# Antibody Fv variants against a Bacillales DUF3846 domain-containing protein

The surface covered by this antibody Fv, on a DUF3846 domain-containing protein from Bacillales, ran across several strands and the adjoining loops and helices. It combined many acidic side chains with a patch of nonpolar ones. All structures and outcomes here were computed rather than measured, so every effect on binding is a prediction.

Target sequence: MITVLIKHPHEDVAPIQIKDTDDVTRLVGGDFEVLADDRLDGVSLLVNEDLRGVAANNFPVTTDGFLDWVYGPCVFVKADGTSLTDEDMEKIRKYLASHV

Starting Fv: VH: QVQLVESGGGVVRPGRSLRLSCAASGFTFSKYEMNWVRQAPGKGLEWVAYIRKRGYRIYYRDSVKGRFTISRDDSKNTLYLQMNSLRTEDTAVYYCARAIDRFLTPFYGTKPSDVWGLGTTVTVSS VL: DIVMTQSPLSLSVTPGEPASISCRSSQSLLYNSVYILLDWYLQKPGHSPQLLIYLASNRFSGVPDRFSGSGSGTEYTLKISRVEAEDVGVYYCMQRVKFPYTFGQGTKLEIK

Co-folded model of the target and the binder:
């Protein structure tokens, strides 16, 4: 079991325990992909790209210099597959606050 | 059994267009990111373009931006490269390449290419 | 763009002897403080490229254990512990930490 953060549209991030990637698939409602954002060093953002344009806008992201959106629920995990630390969670909260 | 077959190459004059196709078989094409990579005669490999699953994200090398368009038709298991305003420096063998399955590498970004086609030759000369 | 520089560009090796190929990047290839997004490909004469090593050090399925990759930061090495005739071809390192993806110039391996 590892601690990750789930982020739903219009809600604050919340900690949750997962066993494996099947739990992530259930949480985001399907296959997930990693989105890159340089401001999340050491943390991976897992999104369901099949929800693009279908589910609610969650928060904006910048990929390769272009603005885009996360759609529907997403999960933040530590890149090395271990539990998020309190420092990691604070980094994620600051990241999300910068996008008001 | 897993296979990528490119087609659509040929000899054309500068300023003309070609459309390359890459037919995929033996795997669930819609689940995979794809790349185009080219190799000029006697030269090394050069990445050209990338497309995500469902076509949701697309990137190009700067020298082809605005001239080339990568696309995919998941219902036909086919990757495309539309090449407009061709230049002599676009002369190359063009390979399509499949990224490896995300389940082998679940928590990092972009993925290496594990399956490559045989290539199709594009020659741009006056 | 991240520039990838290989050394040597050509290598001639007696069968059974080791070979070593270096790859230097113009900036770090570390992604998310954990993953080194550097791969090695082999292109045998008359063939398309094939994946050998991914994430700097992981052998791809079916690749013999005489191939190994190492390195960090901006310096990377592919080693072949005992070169065989089937290893002839051009070896490329490639980074995928930032678009555009970029390859090294290639290292041609030949048998003496």
């Amino acid at each position: 079991m590892i601690t990750v953060l789930i982020k739903h549209p219009h809600e604050d991030v919340a900690p949750i325990q997962i066993k494996d990637t099947d739990d992530v698939t259930r949480l985001v409602g399907g296959d997930f992909e990693v989105l890159a954002d340089d401001r999340l060093d050491g943390v991976s953002l897992l999104v369901n790209e099949d929800l693009r344009g279908v589910a609610a806008n969650n928060f904006p992201v910048t990929t390769d210099g272009f603005l885009d959106w996360v759609y529907g629920p997403c999960v933040f995990v530590k890149a090395d597959g271990t539990s998020l630390t309190d420092e990691d969670m604070e980094k994620i909260r600051k990241y999300l606050a910068s996008h008001v | 059994q897993v296979q990528l077959v490119e087609s659509g190459g040929g000899v054309v004059r500068p300023g003309r267009s070609l459309r390359l196709s890459c037919a995929a078989s033996g795997f669930t094409f819609s689940k995979y990111e794809m790349n185009w990579v080219r190799q000029a005669p006697g030269k090394g490999l050069e990445w050209v373009a990338y497309i995500r699953k469902r076509g949701y994200r697309i990137y190009y090398r700067d020298s082809v931006k605005g001239r080339f368009t990568i696309s995919r038709d998941d219902s036909k298991n086919t990757l495309y490269l539309q090449m407009n305003s061709l230049r002599t420096e676009d002369t190359a063998v063009y390979y399509c390449a499949r990224a490896i399955d995300r389940f082998l590498t679940p928590f990092y970004g972009t993925k290496p290419s594990d399956v490559w086609g045989l290539g199709t030759t594009v020659t741009v000369s006056s | 763009d991240i520039v990838m520089t290989q050394s040597p560009l050509s290598l001639s090796v007696t069968p059974g002897e080791p070979a070593s190929i270096s790859c230097r990047s113009s900036q770090s290839l570390l992604y998310n403080s954990v993953y080194i997004l550097l791969d090695w490909y082999l292109q045998k004469p008359g063939h398309s490229p094939q994946l050998l090593i991914y994430l700097a050090s992981n052998r791809f399925s079916g690749v013999p254990d005489r191939f190994s990759g190492s390195g960090s930061g901006t310096e990377y090495t592919l080693k072949i512990s005992r070169v065989e005739a089937e290893d002839v071809g051009v070896y490329y390192c490639m980074q995928r930490v930032k678009f555009p993806y970029t390859f090294g110039q290639g290292t041609k391996l030949e048998i003496k």

HC and LC mark the binder's heavy and light chains. Numbering is sequential along each chain and follows no antibody scheme. Each variant was built on and compared with the baseline, the best design up to that point.

## 1. HC R57→Q

HC R57→Q likely made the Fv a looser binder than the baseline, according to the prediction. In CDR-H2, the arginine had formed a salt bridge with target D68 and a hydrogen bond to target T63, despite lying near the positive charge of target R52. Glutamine could not be placed reliably. Losing the arginine's polar contacts may have cost more than relieving the repulsion returned, and the change was dropped.

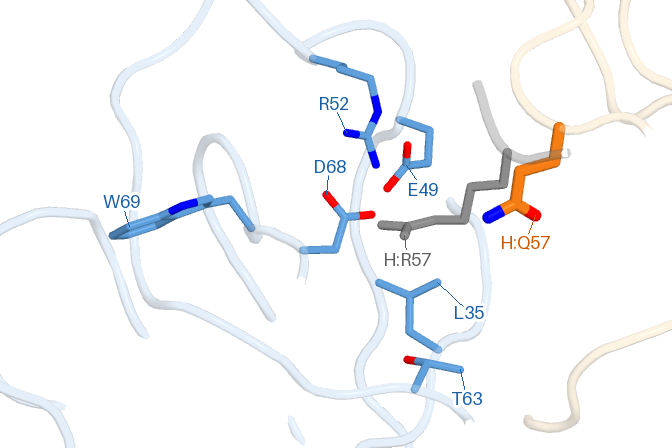
HC R57→Q, with the old side chain in gray, the new one in orange, and target L35, E49, R52, T63, D68 and W69 in blue. Only one of the repeated predictions is pictured each time, with dashes for its possible hydrogen bonds; a bond that most other predictions lack is treated as absent in the text.

## 2. HC G109→A

There was reason to expect that HC G109→A made binding neither stronger nor weaker. This CDR-H3 position only grazed target V34, with either residue. The added methyl group seemed to be tolerated without finding anything useful to touch, so the baseline kept glycine.

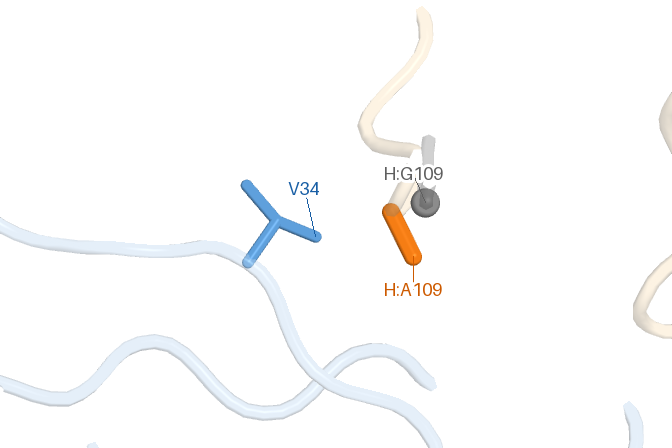
HC G109→A beside target V34.

## 3. HC Y56→Q

Following HC Y56→Q, the Fv was predicted to bind more weakly. The CDR-H2 tyrosine had rested against target E49, D50 and R52, whereas the position of the glutamine was uncertain. A broad, rigid ring can cover the carbon portions of charged side chains, which a flexible amide probably did less well. Tyrosine stayed.

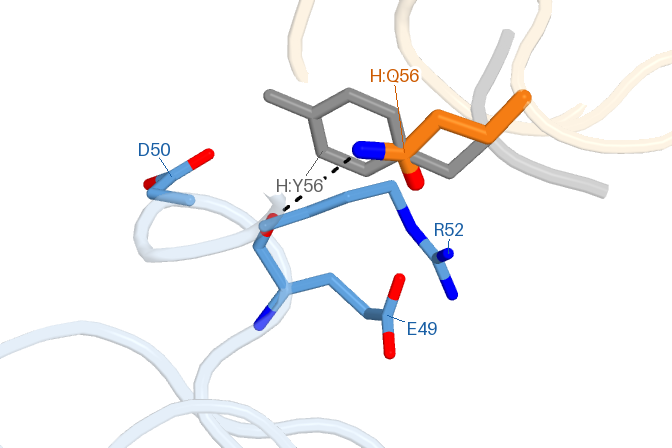
HC Y56→Q with target E49, D50 and R52.

## 4. HC Y108→I

Note on HC Y108→I: it improved predicted affinity for the target. Both side chains made only glancing contact with target V34, so the contacts did not explain the gain. A smaller, branched aliphatic residue may simply have suited this part of CDR-H3 better. The variant became the baseline.

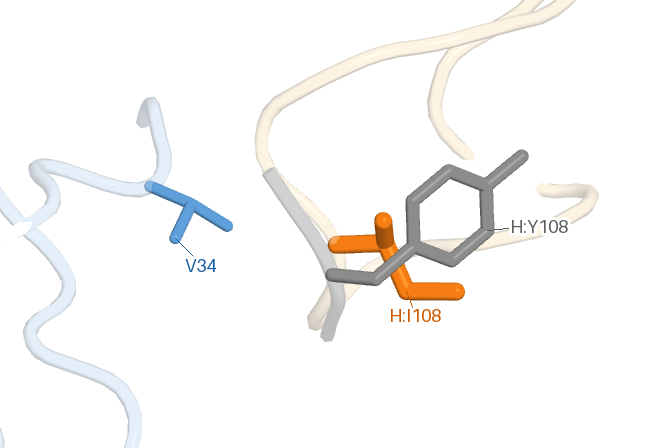
HC Y108→I near target V34.

## 5. HC I108→V

Basically, HC I108→V pushed modelled binding in neither direction. Valine brushed target V34 just as isoleucine had. Both are nonpolar and branched at the beta carbon, and isoleucine's extra carbon appeared to matter little. The baseline retained isoleucine.

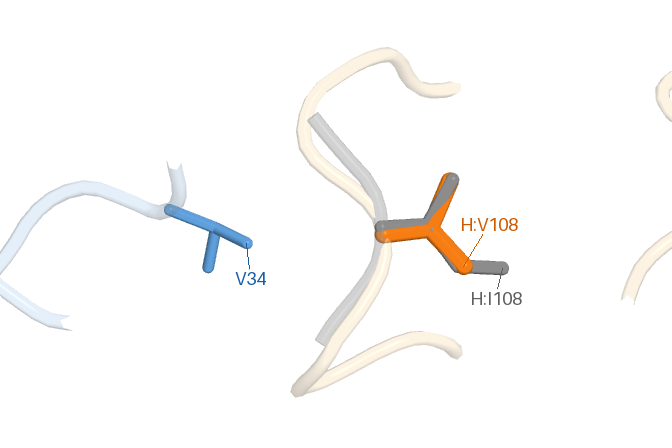
HC I108→V alongside target V34.

## 6. HC F107→W and LC N32→Q

HC F107→W and LC N32→Q were assessed together. Predicted verdict: gain. In CDR-H3, phenylalanine had lain against target L46, V77 and G81. Tryptophan kept those contacts and the backbone hydrogen bond to target S44, and its larger ring system also reached target T21, V24 and A79, a plausible fit for this largely nonpolar patch.

In CDR-L1, glutamine preserved asparagine's packing against target G42 and A79 and its hydrogen bond to the backbone of target V43, but gave up the bonds to target G42 and S44. LC V34 also lost contact with target A79. This comparison could not divide the credit between the two changes, and both were carried forward.

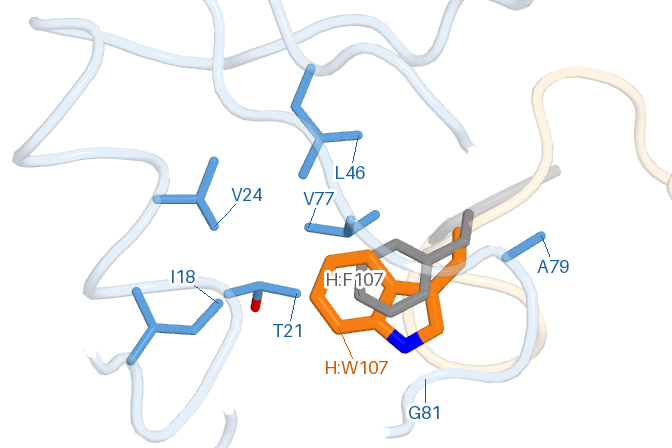
HC F107→W among target I18, T21, V24, L46, V77, A79 and G81.

## 7. HC R52→S

In the model, HC R52→S likely made the Fv a tighter binder than the baseline. The CDR-H2 arginine had held a salt bridge with target E33 and a hydrogen bond to the backbone of target V34, while serine hardly reached target E33.

Its neighbours took over. HC R57 gained a salt bridge to target E33, the backbone of HC R54 gained a hydrogen bond to it, and the close approach of like charges between HC E33 and target E33 disappeared. The small side chain may have let the loop settle more favorably around the target glutamate. Serine joined the baseline.

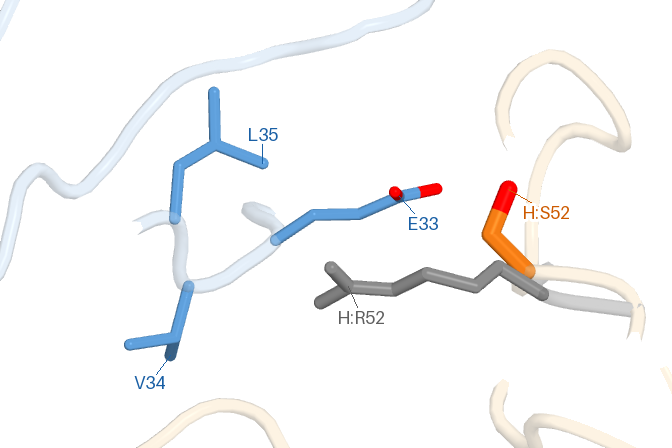
HC R52→S with target E33, V34 and L35.

## 8. HC S52→N and HC I108→T

There was reason to expect much weaker binding from HC S52→N combined with HC I108→T. Asparagine, like serine, only skimmed target E33. Isoleucine had by now been lightly touching target V34, S44 and A79, and threonine kept only the first of these.

HC R54 lost its backbone bond to target E33, and HC R57 lost its packing against target L35 and its salt bridge with target E49, although HC W107 gained contact with target F32. Extra bulk at HC 52, polarity at HC 108, or both could have been responsible. Neither change was kept.

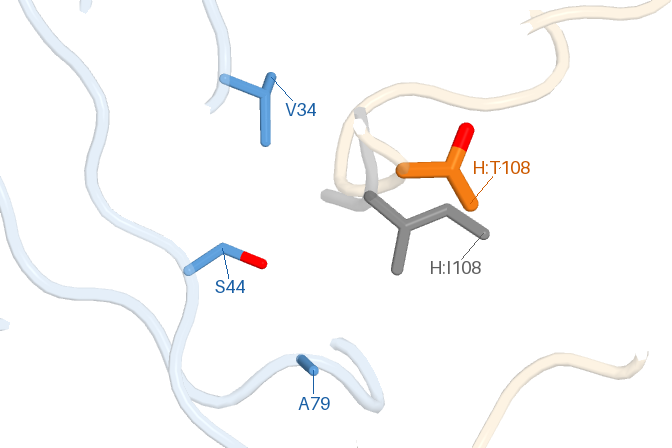
HC I108→T with target V34, S44 and A79.

## 9. HC R54→Y and HC R57→K

Following HC R54→Y and HC R57→K, the Fv was computed to bind far more weakly. At HC 54 in CDR-H2, tyrosine lay against target E33, E49 and D50, but the salt bridge to target D50 and the backbone bond to target E33 were gone. At HC 57, arginine had bridged target E33 and E49, whereas lysine merely grazed target L35 and T63.

Among other shifts, HC R102 lost its hydrogen bond to the backbone of target F32. Reduced charge pairing with the acidic surface was a plausible cause, though the two changes were not separated. The baseline stood.

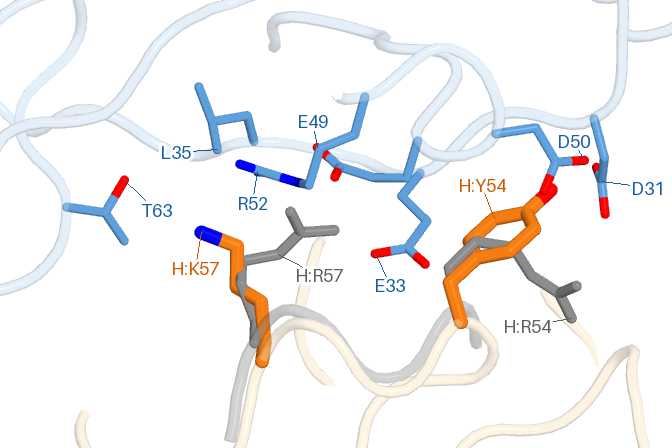
HC R54→Y and HC R57→K with target D31, E33, L35, E49, D50, R52 and T63.

## 10. HC K53→Y

Note on HC K53→Y: it weakened predicted affinity. The ring packed along target D31, F32 and E33, and this CDR-H2 position kept its hydrogen bond to the backbone of target F32, but lysine's salt bridge with target D31 was lost.

HC K31 picked up a bridge to that aspartate, among other gains, while HC R57 lost its bridge to target E33 and HC Y59 its hydrogen bond to target D64. The added packing apparently did not make up for the disturbed polar network. Lysine stayed.

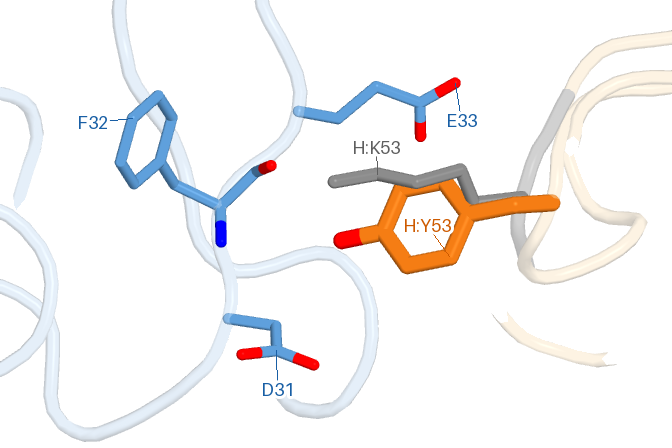
HC K53→Y beside target D31, F32 and E33.

## 11. HC K31→R and HC W107→V

Basically, HC K31→R with HC W107→V pushed expected binding sharply downward. The CDR-H1 lysine had only brushed target D31, and arginine found no stable partner. Valine at HC 107 kept the backbone bond to target S44, but of tryptophan's packing partners only target V77 remained.

CDR-H2 contacts also shifted, away from target E33 and toward target T63. Uncovering the nonpolar patch seemed the likelier source of the loss, though it was not tested alone. Both changes were discarded.

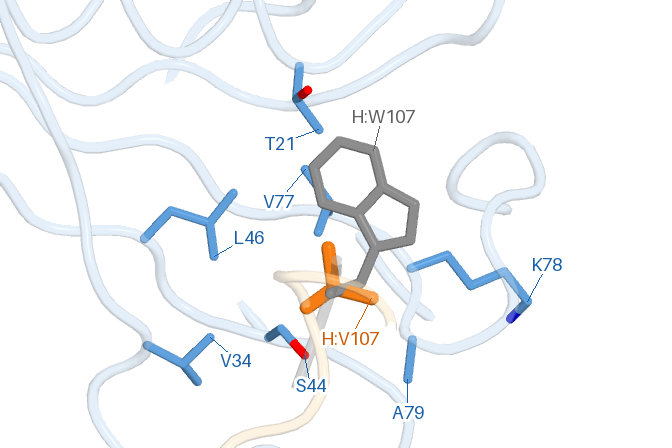
HC W107→V with target T21, V34, S44, L46, V77, K78 and A79.

## 12. HC R54→L

HC R54→L was assessed alone. Predicted verdict: a large loss. Leucine still touched target E49 and D50, but it could not pair with the aspartate's charge, and the contacts with target E33 vanished. HC R57 also lost its bridge to target E49. As with tyrosine in variant 9, uncharged bulk seemed a poor substitute for arginine among these carboxylates. The baseline was unchanged.

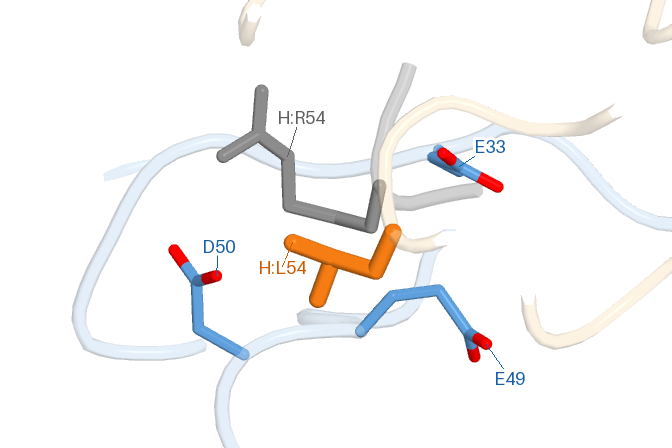
HC R54→L with target E33, E49 and D50.

## 13. HC R57→K and HC W107→L

HC R57→K with HC W107→L likely made the modelled Fv a far looser binder than the baseline. Lysine exchanged arginine's bridges to target E33 and E49 for a bridge to target D68 and remained near the like charge of target R52. Leucine held the backbone bond to target S44 but none of tryptophan's packing.

Lysine lacks arginine's broad hydrogen-bonding group, and leucine lacks the reach of an indole, so either could have contributed. Neither was carried forward.

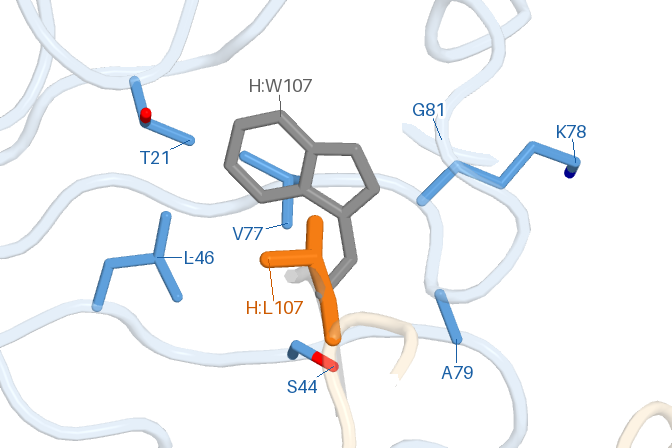
HC W107→L with target T21, S44, L46, V77, K78, A79 and G81.

## 14. LC Q32→N

There was reason to expect that LC Q32→N made binding weaker. Both amides packed against target G42 and A79, but the shorter asparagine bonded to the backbone of target G42 instead of target V43. LC S33 lost its hydrogen bond to target D41 and HC W107 its contact with target G81, while HC P106 gained contact with target T21.

This reversal isolated one change from variant 6 and suggested that glutamine's extra reach helped in its own right, at least in this baseline. Glutamine stayed.

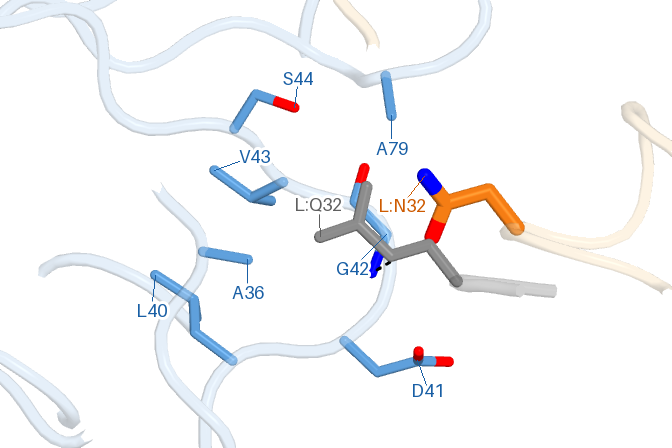
LC Q32→N with target A36, L40, D41, G42, V43, S44 and A79.

## 15. HC K53→F and HC I108→H

Following HC K53→F and HC I108→H, the Fv was predicted to bind much more weakly. Phenylalanine covered target D31, F32 and E33 but made neither lysine's salt bridge nor its hydrogen bond, and the surrounding contacts shifted as in variant 10. Histidine lightly touched target V34 and S44 and no longer reached target A79.

The steeper drop than with HC K53→Y could have reflected the missing hydrogen bond, the polar ring at HC 108, or both. Neither change was kept.

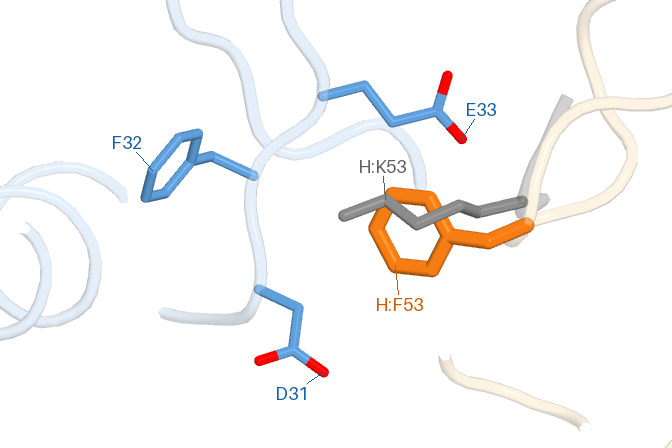
HC K53→F beside target D31, F32 and E33.

## The best design

Variant 7 ranked best overall, with far better predicted binding than the start and a confidently modelled interface. It carried HC R52→S, HC F107→W, HC Y108→I and LC N32→Q.

Final Fv: VH: QVQLVESGGGVVRPGRSLRLSCAASGFTFSKYEMNWVRQAPGKGLEWVAYISKRGYRIYYRDSVKGRFTISRDDSKNTLYLQMNSLRTEDTAVYYCARAIDRFLTPWIGTKPSDVWGLGTTVTVSS VL: DIVMTQSPLSLSVTPGEPASISCRSSQSLLYQSVYILLDWYLQKPGHSPQLLIYLASNRFSGVPDRFSGSGSGTEYTLKISRVEAEDVGVYYCMQRVKFPYTFGQGTKLEIK

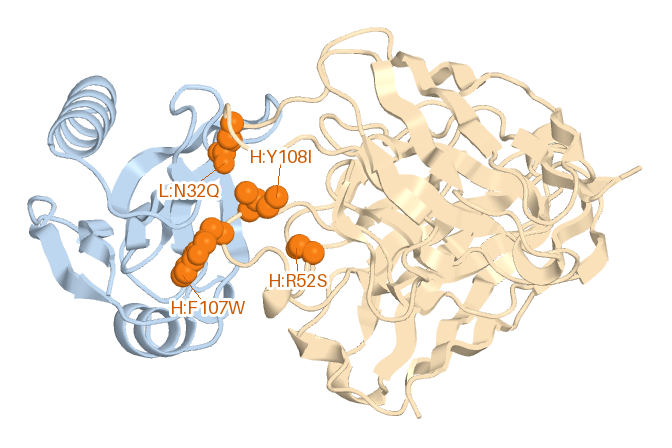
The whole final complex, with the target in pale blue, the binder in pale orange, and side chains that differ from the start as orange spheres.

## What this target wants from a binder

The predictions favored positive side chains facing the acidic surface: HC K53 and HC R102 at target D31, HC R54 at target D50, and HC R57 at target E33 and E49. Beside them, HC Y56 covered target E49 and R52, and HC Y59 met target D64 and F66. More charge was not always preferred, since serine outranked arginine at HC 52.

Over the nonpolar patch around target V24, L46 and V77, the favored designs placed a large aromatic, HC W107, followed by isoleucine or valine at HC 108. Glutamine was preferred to asparagine at LC 32, against the backbone of target V43.

The predictions argued against uncharged replacements at HC 53, 54 and 57, and against trading the HC 56 ring for an amide. Smaller aliphatic residues at HC 107, lysine at HC 57, asparagine at HC 52, and threonine or histidine at HC 108 also looked worth avoiding, though each was tried only alongside another change.